# Mutating a minibinder against GreA

The target is the bacterial transcription elongation factor GreA, from Eubacteriales: MAKEYKMTQEKLEALKQELYYLRTERADEVNNKLKEARSFGDLSENSEYDEAKNEQGKLYSRIHELDNILENAVIVSESELPTDRVGVGSRVLLQYGDDEPEWVLVVGSQEADPWAGKISDESPLGRAIMDGKPGQTVSFLSPAGVQECTILEIQ

The starting binder is a helical protein of 69 residues: SEEESRDERDERRIRELRARVAELLEERGIEDPEVRAEIRRMERRALADLDNEEAVEAFEEIIEIVERR

Predicted complex (target, then binder):
């Protein structure tokens, strides 16, 4: 079963630019390194050749990964999201007990950054609030036990 | 006895570090509700979306922040 990669349009375009760079400029750089390494005829050049081959392997591995991500990308736009249910792209105001509420942004796993408040839709918290409504209390399992929060607002 | 998994070790470590944060707050006499709320927010984010290894690192950083106060 193919994995879906939820992302914003901005992220999709960034990945396309990376792929283009890898297939053009980066590929040329690696191929030139291989060509130069092969022109030397002694044992010291085997390590340079080995390093260039390692770079080539990483290059092709990343290209393959990007091809798969882009082939299975699903675009989510904030402007199309309803404000009555949490979805990918939603900005959600969460309350933890008596603490001050805090805003989080629900994003795809490729964009997650919990310290910046960008919570993956596949995380325990993200799964718990997904499809949730304002006023709803959710719970999720964390390494420190069950945590609870209340959805106050969805933008 | 059976060997503890990496995840079980990390979970135990997280509980220890969380207890250490609470202990430090008392030792340092940090009672300012805004500061305590900030610490709780950091703890929540460490627990919400980080894998266990990343959460351990995050709690170690929280301890360092409390120690500087």
């Amino acid at each position: 079963m193919a994995k879906e990669y939820k992302m914003t349009q901005e992220k999709l375009e960034a990945l396309k630019q990376e792929l283009y760079y890898l297939r053009t400029e980066r590929a040329d750089e690696v191929n030139n390194k291989l060509k130069e390494a092969r022109s030397f005829g002694d044992l010291s050049e085997n390590s340079e050749y080995d390093e260039a081959k390692n770079e080539q392997g990483k290059l092709y591995s990343r290209i393959h990964e990007l091809d798969n991500i882009l082939e299975n990308a699903v675009i989510v736009s904030e402007s199309e999201l309803p404000t009555d249910r949490v979805g990918v792209g939603s900005r959600v105001l969460l309350q933890y007990g008596d603490d001050e509420p805090e805003w989080v942004l629900v994003v795809g796993s490729q964009e997650a950054d919990p310290w910046a408040g960008k919570i993956s839709d596949e995380s325990p918290l993200g799964r718990a609030i997904m499809d949730g409504k304002p006023g709803q209390t959710v719970s999720f399992l964390s390494p420190a036990g069950v945590q609870e929060c209340t959805i106050l607002e969805i933008q | 006895s059976e060997e503890e998994s990496r995840d079980e070790r990390d979970e135990r470590r997280i509980r220890e570090l969380r207890a250490r944060v609470a202990e430090l707050l008392e030792e340092r006499g940090i009672e300012d509700p805004e500061v305590r709320a900030e610490i709780r927010r950091m703890e929540r984010r460490a627990l919400a979306d980080l894998d266990n290894e990343e959460a351990v690192e995050a709690f170690e950083e929280i301890i360092e922040i409390v120690e500087r106060r």

The site on GreA includes strand residues Y96's neighbours E102, I119, F140 and Q147, the helical stretch P124–G126, and loop residues such as D99, P114, W115 and S142–A144. Below, residues numbered 96 or higher are the target's, and the rest are the binder's.

All structures and binding effects here are model predictions, and experiments might show something different. Each step was compared with the reference, the best design up to that point. The first reference was the starting binder, which had no reliable placement on GreA.

1. R40H and R45N replaced arginines in helix 2, neither with a known partner. There was reason to expect that the pair made binding weaker. The binder still had no reliable placement, so contacts could not explain the result, and the starting design stayed.

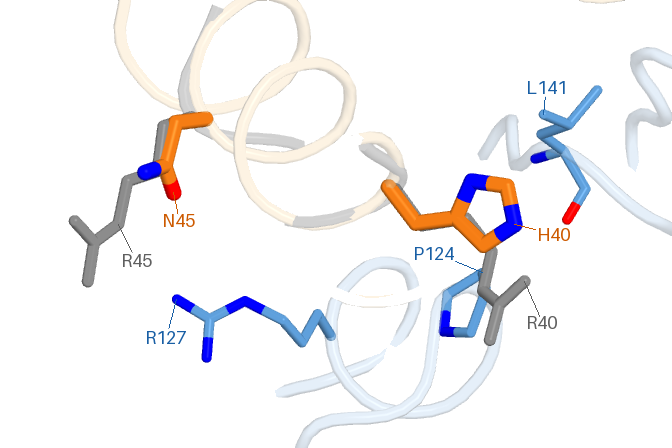
R40H and R45N with target P124, R127 and L141, the old binder overlaid on the new pose (old side chains gray, new ones orange, target residues blue). Dashes in these pictures mark polar contacts in a single prediction; only those that persist from model to model count as bonds in the text.

2. R18K in helix 1 came with R40A and R45F in helix 2, again at positions without established contacts. Swapping these in was predicted to leave a weaker binder. Its position remained uncertain, and the mutations were dropped.

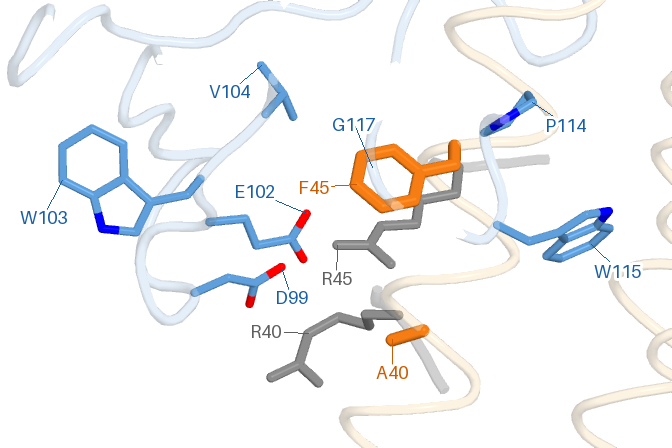
R45F and R40A with target D99, E102, P114 and W115.

3. M42R and A48G changed helix 2, and D51P the following loop; none of the old residues had a known partner. The predicted consequence was strengthened binding, and this became the reference. The binder now had a defined pose: R42 lay against W115, G48 made a backbone-to-backbone hydrogen bond with L125, and P51 had no steady contact. Glycine may have let the backbone approach closely, though no mutation was tested alone.

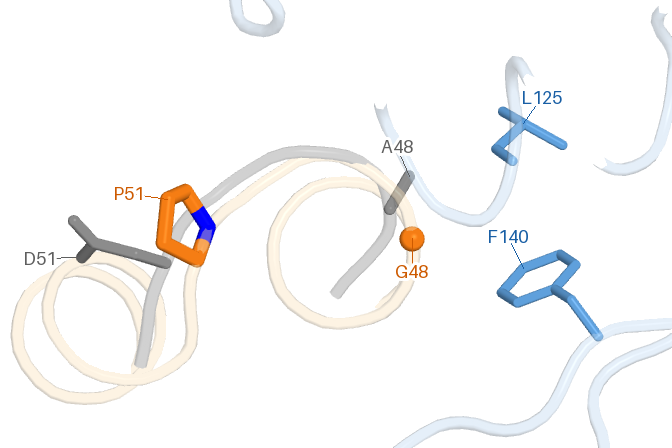
A48G and D51P with target L125 and F140.

4. E11Q, L47D, G48P and D49A came next. E11 had touched P143, L47 had rested on S142 and A144, G48 had bonded to L125, and D49 had met P114 and I119. According to the prediction, the set made the binder worse at holding GreA, and it was discarded. The pose became uncertain. Proline may have distorted the bonding backbone, and aspartate may have been costly to bury.

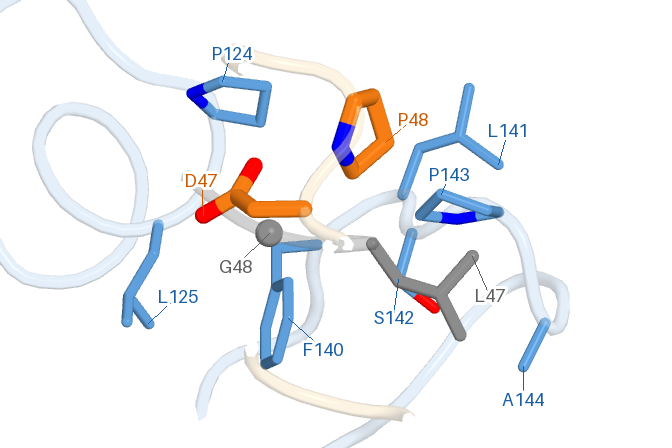
L47D and G48P with target L125, F140, S142 and A144.

5. I14R, R45Y and L47D replaced I14's contact with P143, L47's with S142 and A144, and a busy arginine. R45 had formed a salt bridge with E102, hydrogen-bonded to the P114 backbone, and touched P114, W115 and I119. Weaker binding was expected, so the reference stood. No dependable pose emerged, perhaps because charges had replaced hydrophobic side chains at 14 and 47.

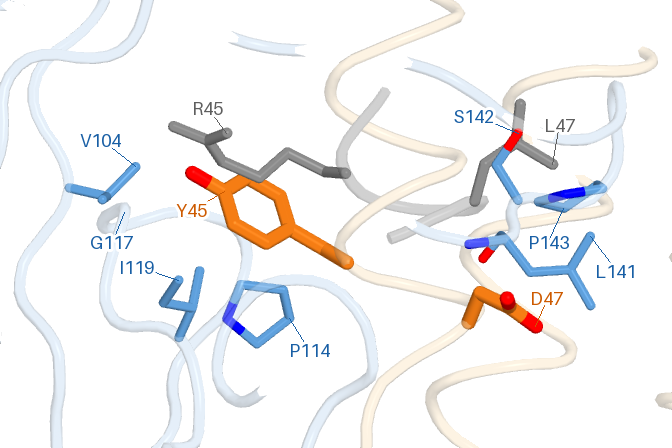
R45Y and L47D with target P114, I119, S142 and P143.

6. E11K, R45M, L47F and A58G altered the residues facing P143, the E102/P114/W115 patch, S142/A144 and, from helix 3, W115, respectively. The swap was predicted to leave a far weaker binder and was not kept. The pose was unresolved, and no single mutation could be blamed.

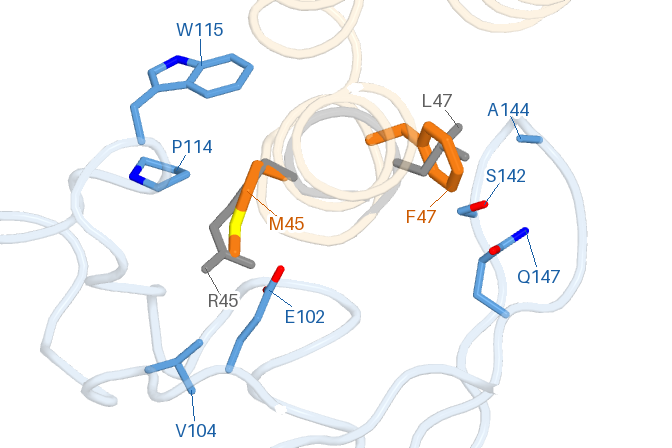
R45M and L47F with target E102, P114, W115, S142 and A144.

7. R45I alone replaced the arginine that reached E102, P114, W115 and I119. The computed consequence was greatly strengthened binding, giving a new reference. I45 gave up the salt bridge and hydrogen bond but nestled against P114 and W115, and L50 gained contact with W115. A compact, branched hydrophobic side chain probably suited these rings. Asparagine, phenylalanine, tyrosine and methionine had been tried here only alongside other mutations.

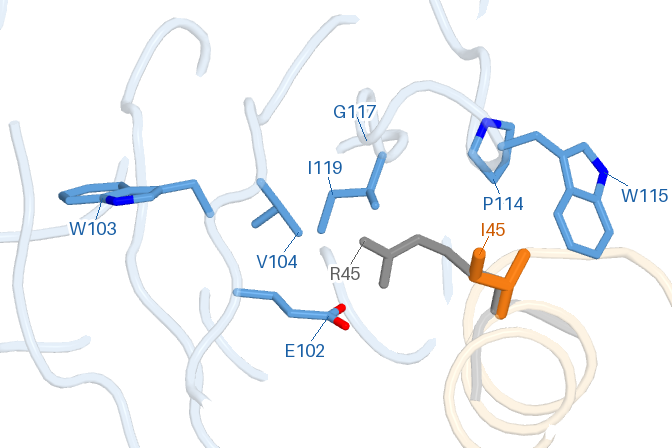
R45I with target E102, P114, W115 and I119.

8. E11A and R18K shortened helix 1 residues that touched P143 and A144, respectively. According to the prediction, the binder became better at holding the target, and both were kept. A11 and K18 had the same partners as before, so the contacts did not explain the gain.

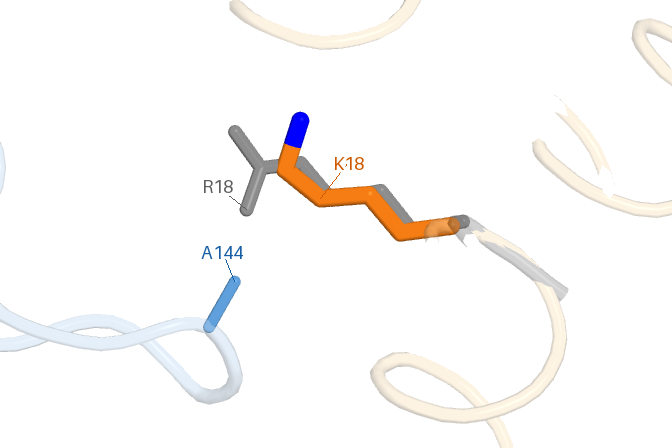
R18K with target A144.

9. L47Y put an aromatic ring where leucine had rested on S142 and A144. There was reason to expect weaker binding, and leucine stayed. Y47 kept those partners and reached Q147, while G48 gained a hydrogen bond to S123, but K18 lost A144. The larger ring may have nudged helix 1 away from that loop.

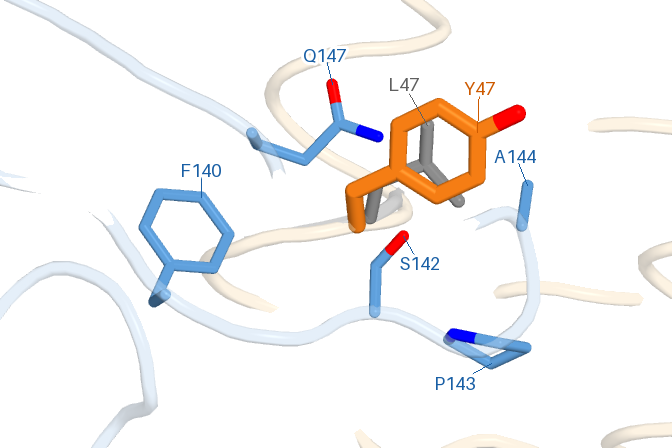
L47Y with target S142, A144 and Q147.

10. I39V, D49G, L50F and N52L came together. I39 had no steady partner, D49 had touched P114 and I119, L50 had lain on P114 and W115, and N52 had grazed P143. The swap was predicted to leave a stronger binder, which became the reference. F50 kept leucine's partners, L52 settled against P143, G49 only brushed the target, and V39 stayed clear. R44 gained contact with D99 and G48 bonded to S123, while R15 lost its hydrogen bond to the P143 backbone. Better hydrophobic coverage may explain the shared gain.

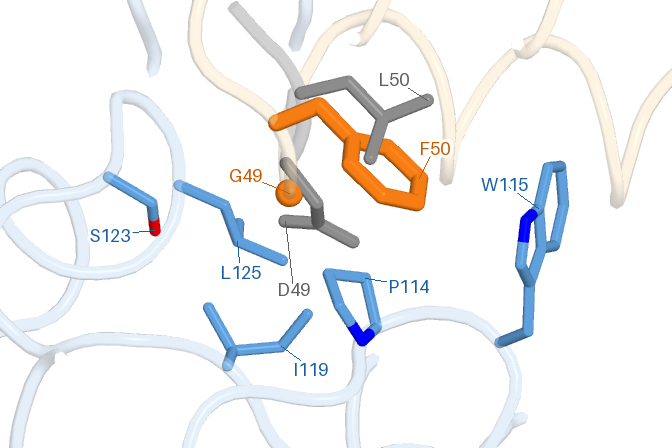
L50F and D49G with target P114, W115, I119 and S123.

11. A11G, K18M, L47M and F50Y changed the residues on P143, A144, S142/A144 and P114/W115, respectively. The predicted consequence was greatly weakened binding, and the set was dropped. G11 and M18 had no steady contacts, M47 kept only S142, and Y50 merely skimmed S123 and P124. R15 also left P143, and R44 left D99. The binder seemed to have loosened from both loops at once.

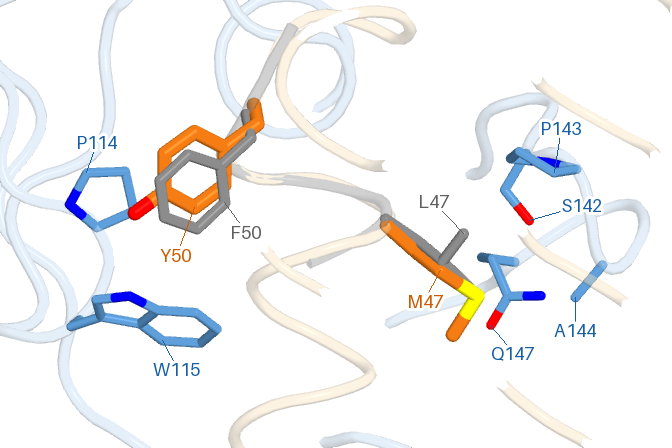
L47M and F50Y with target P114, W115, S142 and A144.

12. R15Q, R40W and L47F replaced R15 on P143, R40 in its salt bridge with D99, and L47 on S142 and A144. According to the prediction, the binder became far worse at holding GreA, so the reference remained. It could not be placed reliably. Lost charge pairing and extra bulk at 47 were plausible causes.

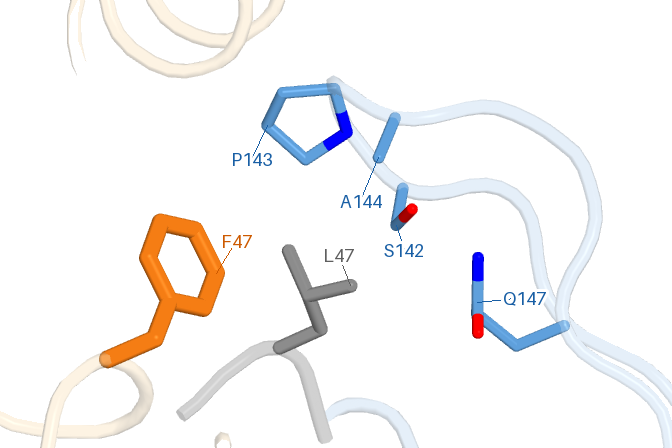
L47F, overlaid on the earlier pose, with target S142, A144 and Q147.

13. R44V accompanied another try of L47Y. R44 had touched Y96 and formed salt bridges with D99 and E102, while L47 sat on S142 and A144. The pair was expected to weaken binding and was discarded. V44 met Y96 and F140, Y47 added F140 and Q147, R41 reached Y96, and E61 hydrogen-bonded to W115. However, R44's salt bridges vanished, L52 left P143, and K18 again left A144. The new contacts apparently did not repay those losses.

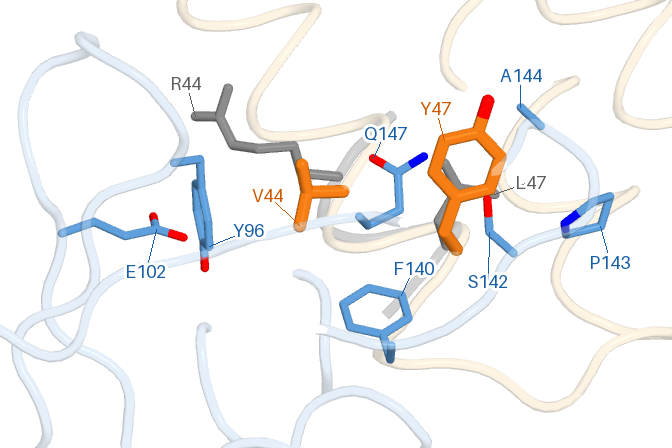
L47Y and R44V with target Y96, E102, F140, A144 and Q147.

14. R15L, R40L, R42Y and F50W changed the residues meeting P143, D99, W115 and P114/W115, respectively. Swapping them in was predicted to leave a far weaker binder, and none was kept. The pose became uncertain. Leucine could not replace R40's salt bridge, and tryptophan may have been too large at 50.

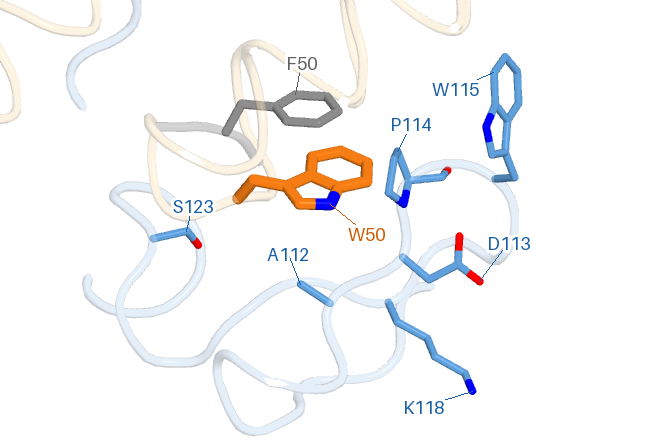
F50W with target P114, W115 and S123.

15. I14F, R15L and K18Y altered the helix 1 face on P143 and A144, and G48E replaced the glycine bonded to S123 and L125. The computed consequence was greatly weakened binding, leaving the reference unchanged. No trustworthy pose remained. Glutamate may have obstructed the close backbone approach, while the aromatic rings may have crowded the loop.

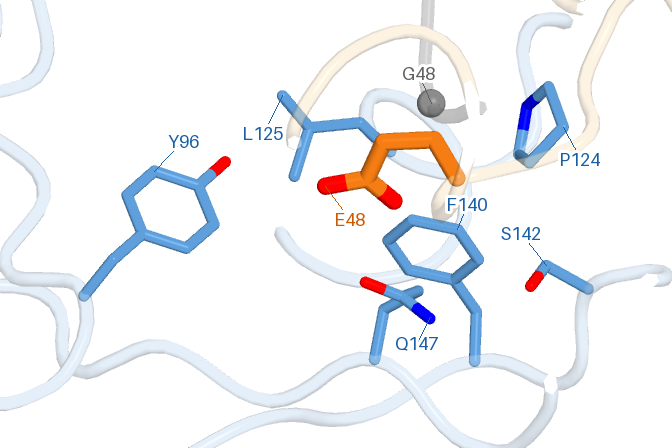
G48E, overlaid on the earlier pose, with target P124, L125 and F140.

16. I14V, R28K, R42M and A55Q followed. I14 had touched P143 and R42 had touched W115; R28 and A55 had no steady partners. According to the prediction, the binder became better at holding the target, and the set was kept. V14 and the restored M42 retained those contacts, K28 stayed clear, and Q55 grazed P124 and P143. E61 gained a hydrogen bond to W115, and I62 leaned against it. Fuller enclosure of W115 may have helped, though no mutation was isolated.

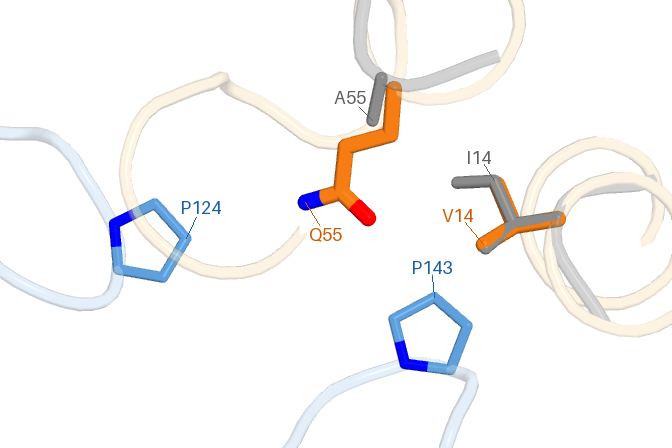
I14V and A55Q with target P124 and P143.

The design from step 16 was the best overall, with a confidently modelled interface and far better predicted binding than the start: SEEESRDERDARRVRELKARVAELLEEKGIEDPEVRAEVRRMERIALGGFPLEEQVEAFEEIIEIVERR

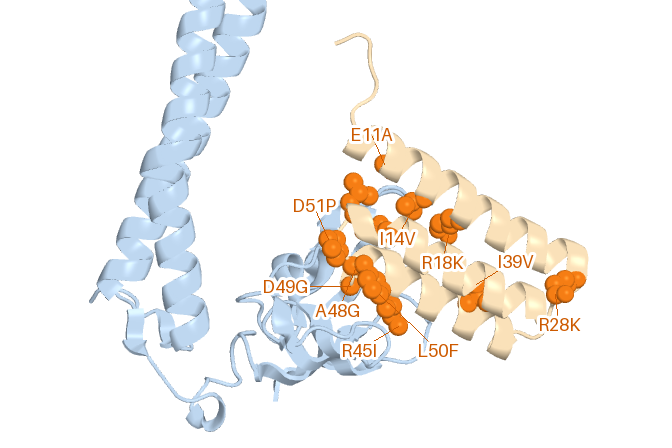
The final complex, with GreA pale blue, the binder pale orange, and side chains that differ from the start as orange spheres.

The predictions favor hydrophobic cover for two exposed target loops. W115 is surrounded by binder M42, I45, F50, A58 and I62, with a hydrogen bond from E61, and I45 and F50 also cover P114. Isoleucine at 45 has the clearest individual support. On the other loop, A11, V14, R15 and L52 meet P143, with R15 also bonding to its backbone, while K18 and L47 rest on A144.

Between these loops, the predictions favor glycine at 48, whose backbone bonds to S123 and L125. At the edge, they favor positive charges: R40, R41 and R44 pair with the acidic D99 and E102.

They disfavor tyrosine at 47, and every other replacement for that leucine also appeared in a poorer design. With less certainty, since these mutations came in groups, they argue against proline or glutamate at 48, rings larger than phenylalanine at 50, and removing the arginines at 15, 40 or 44.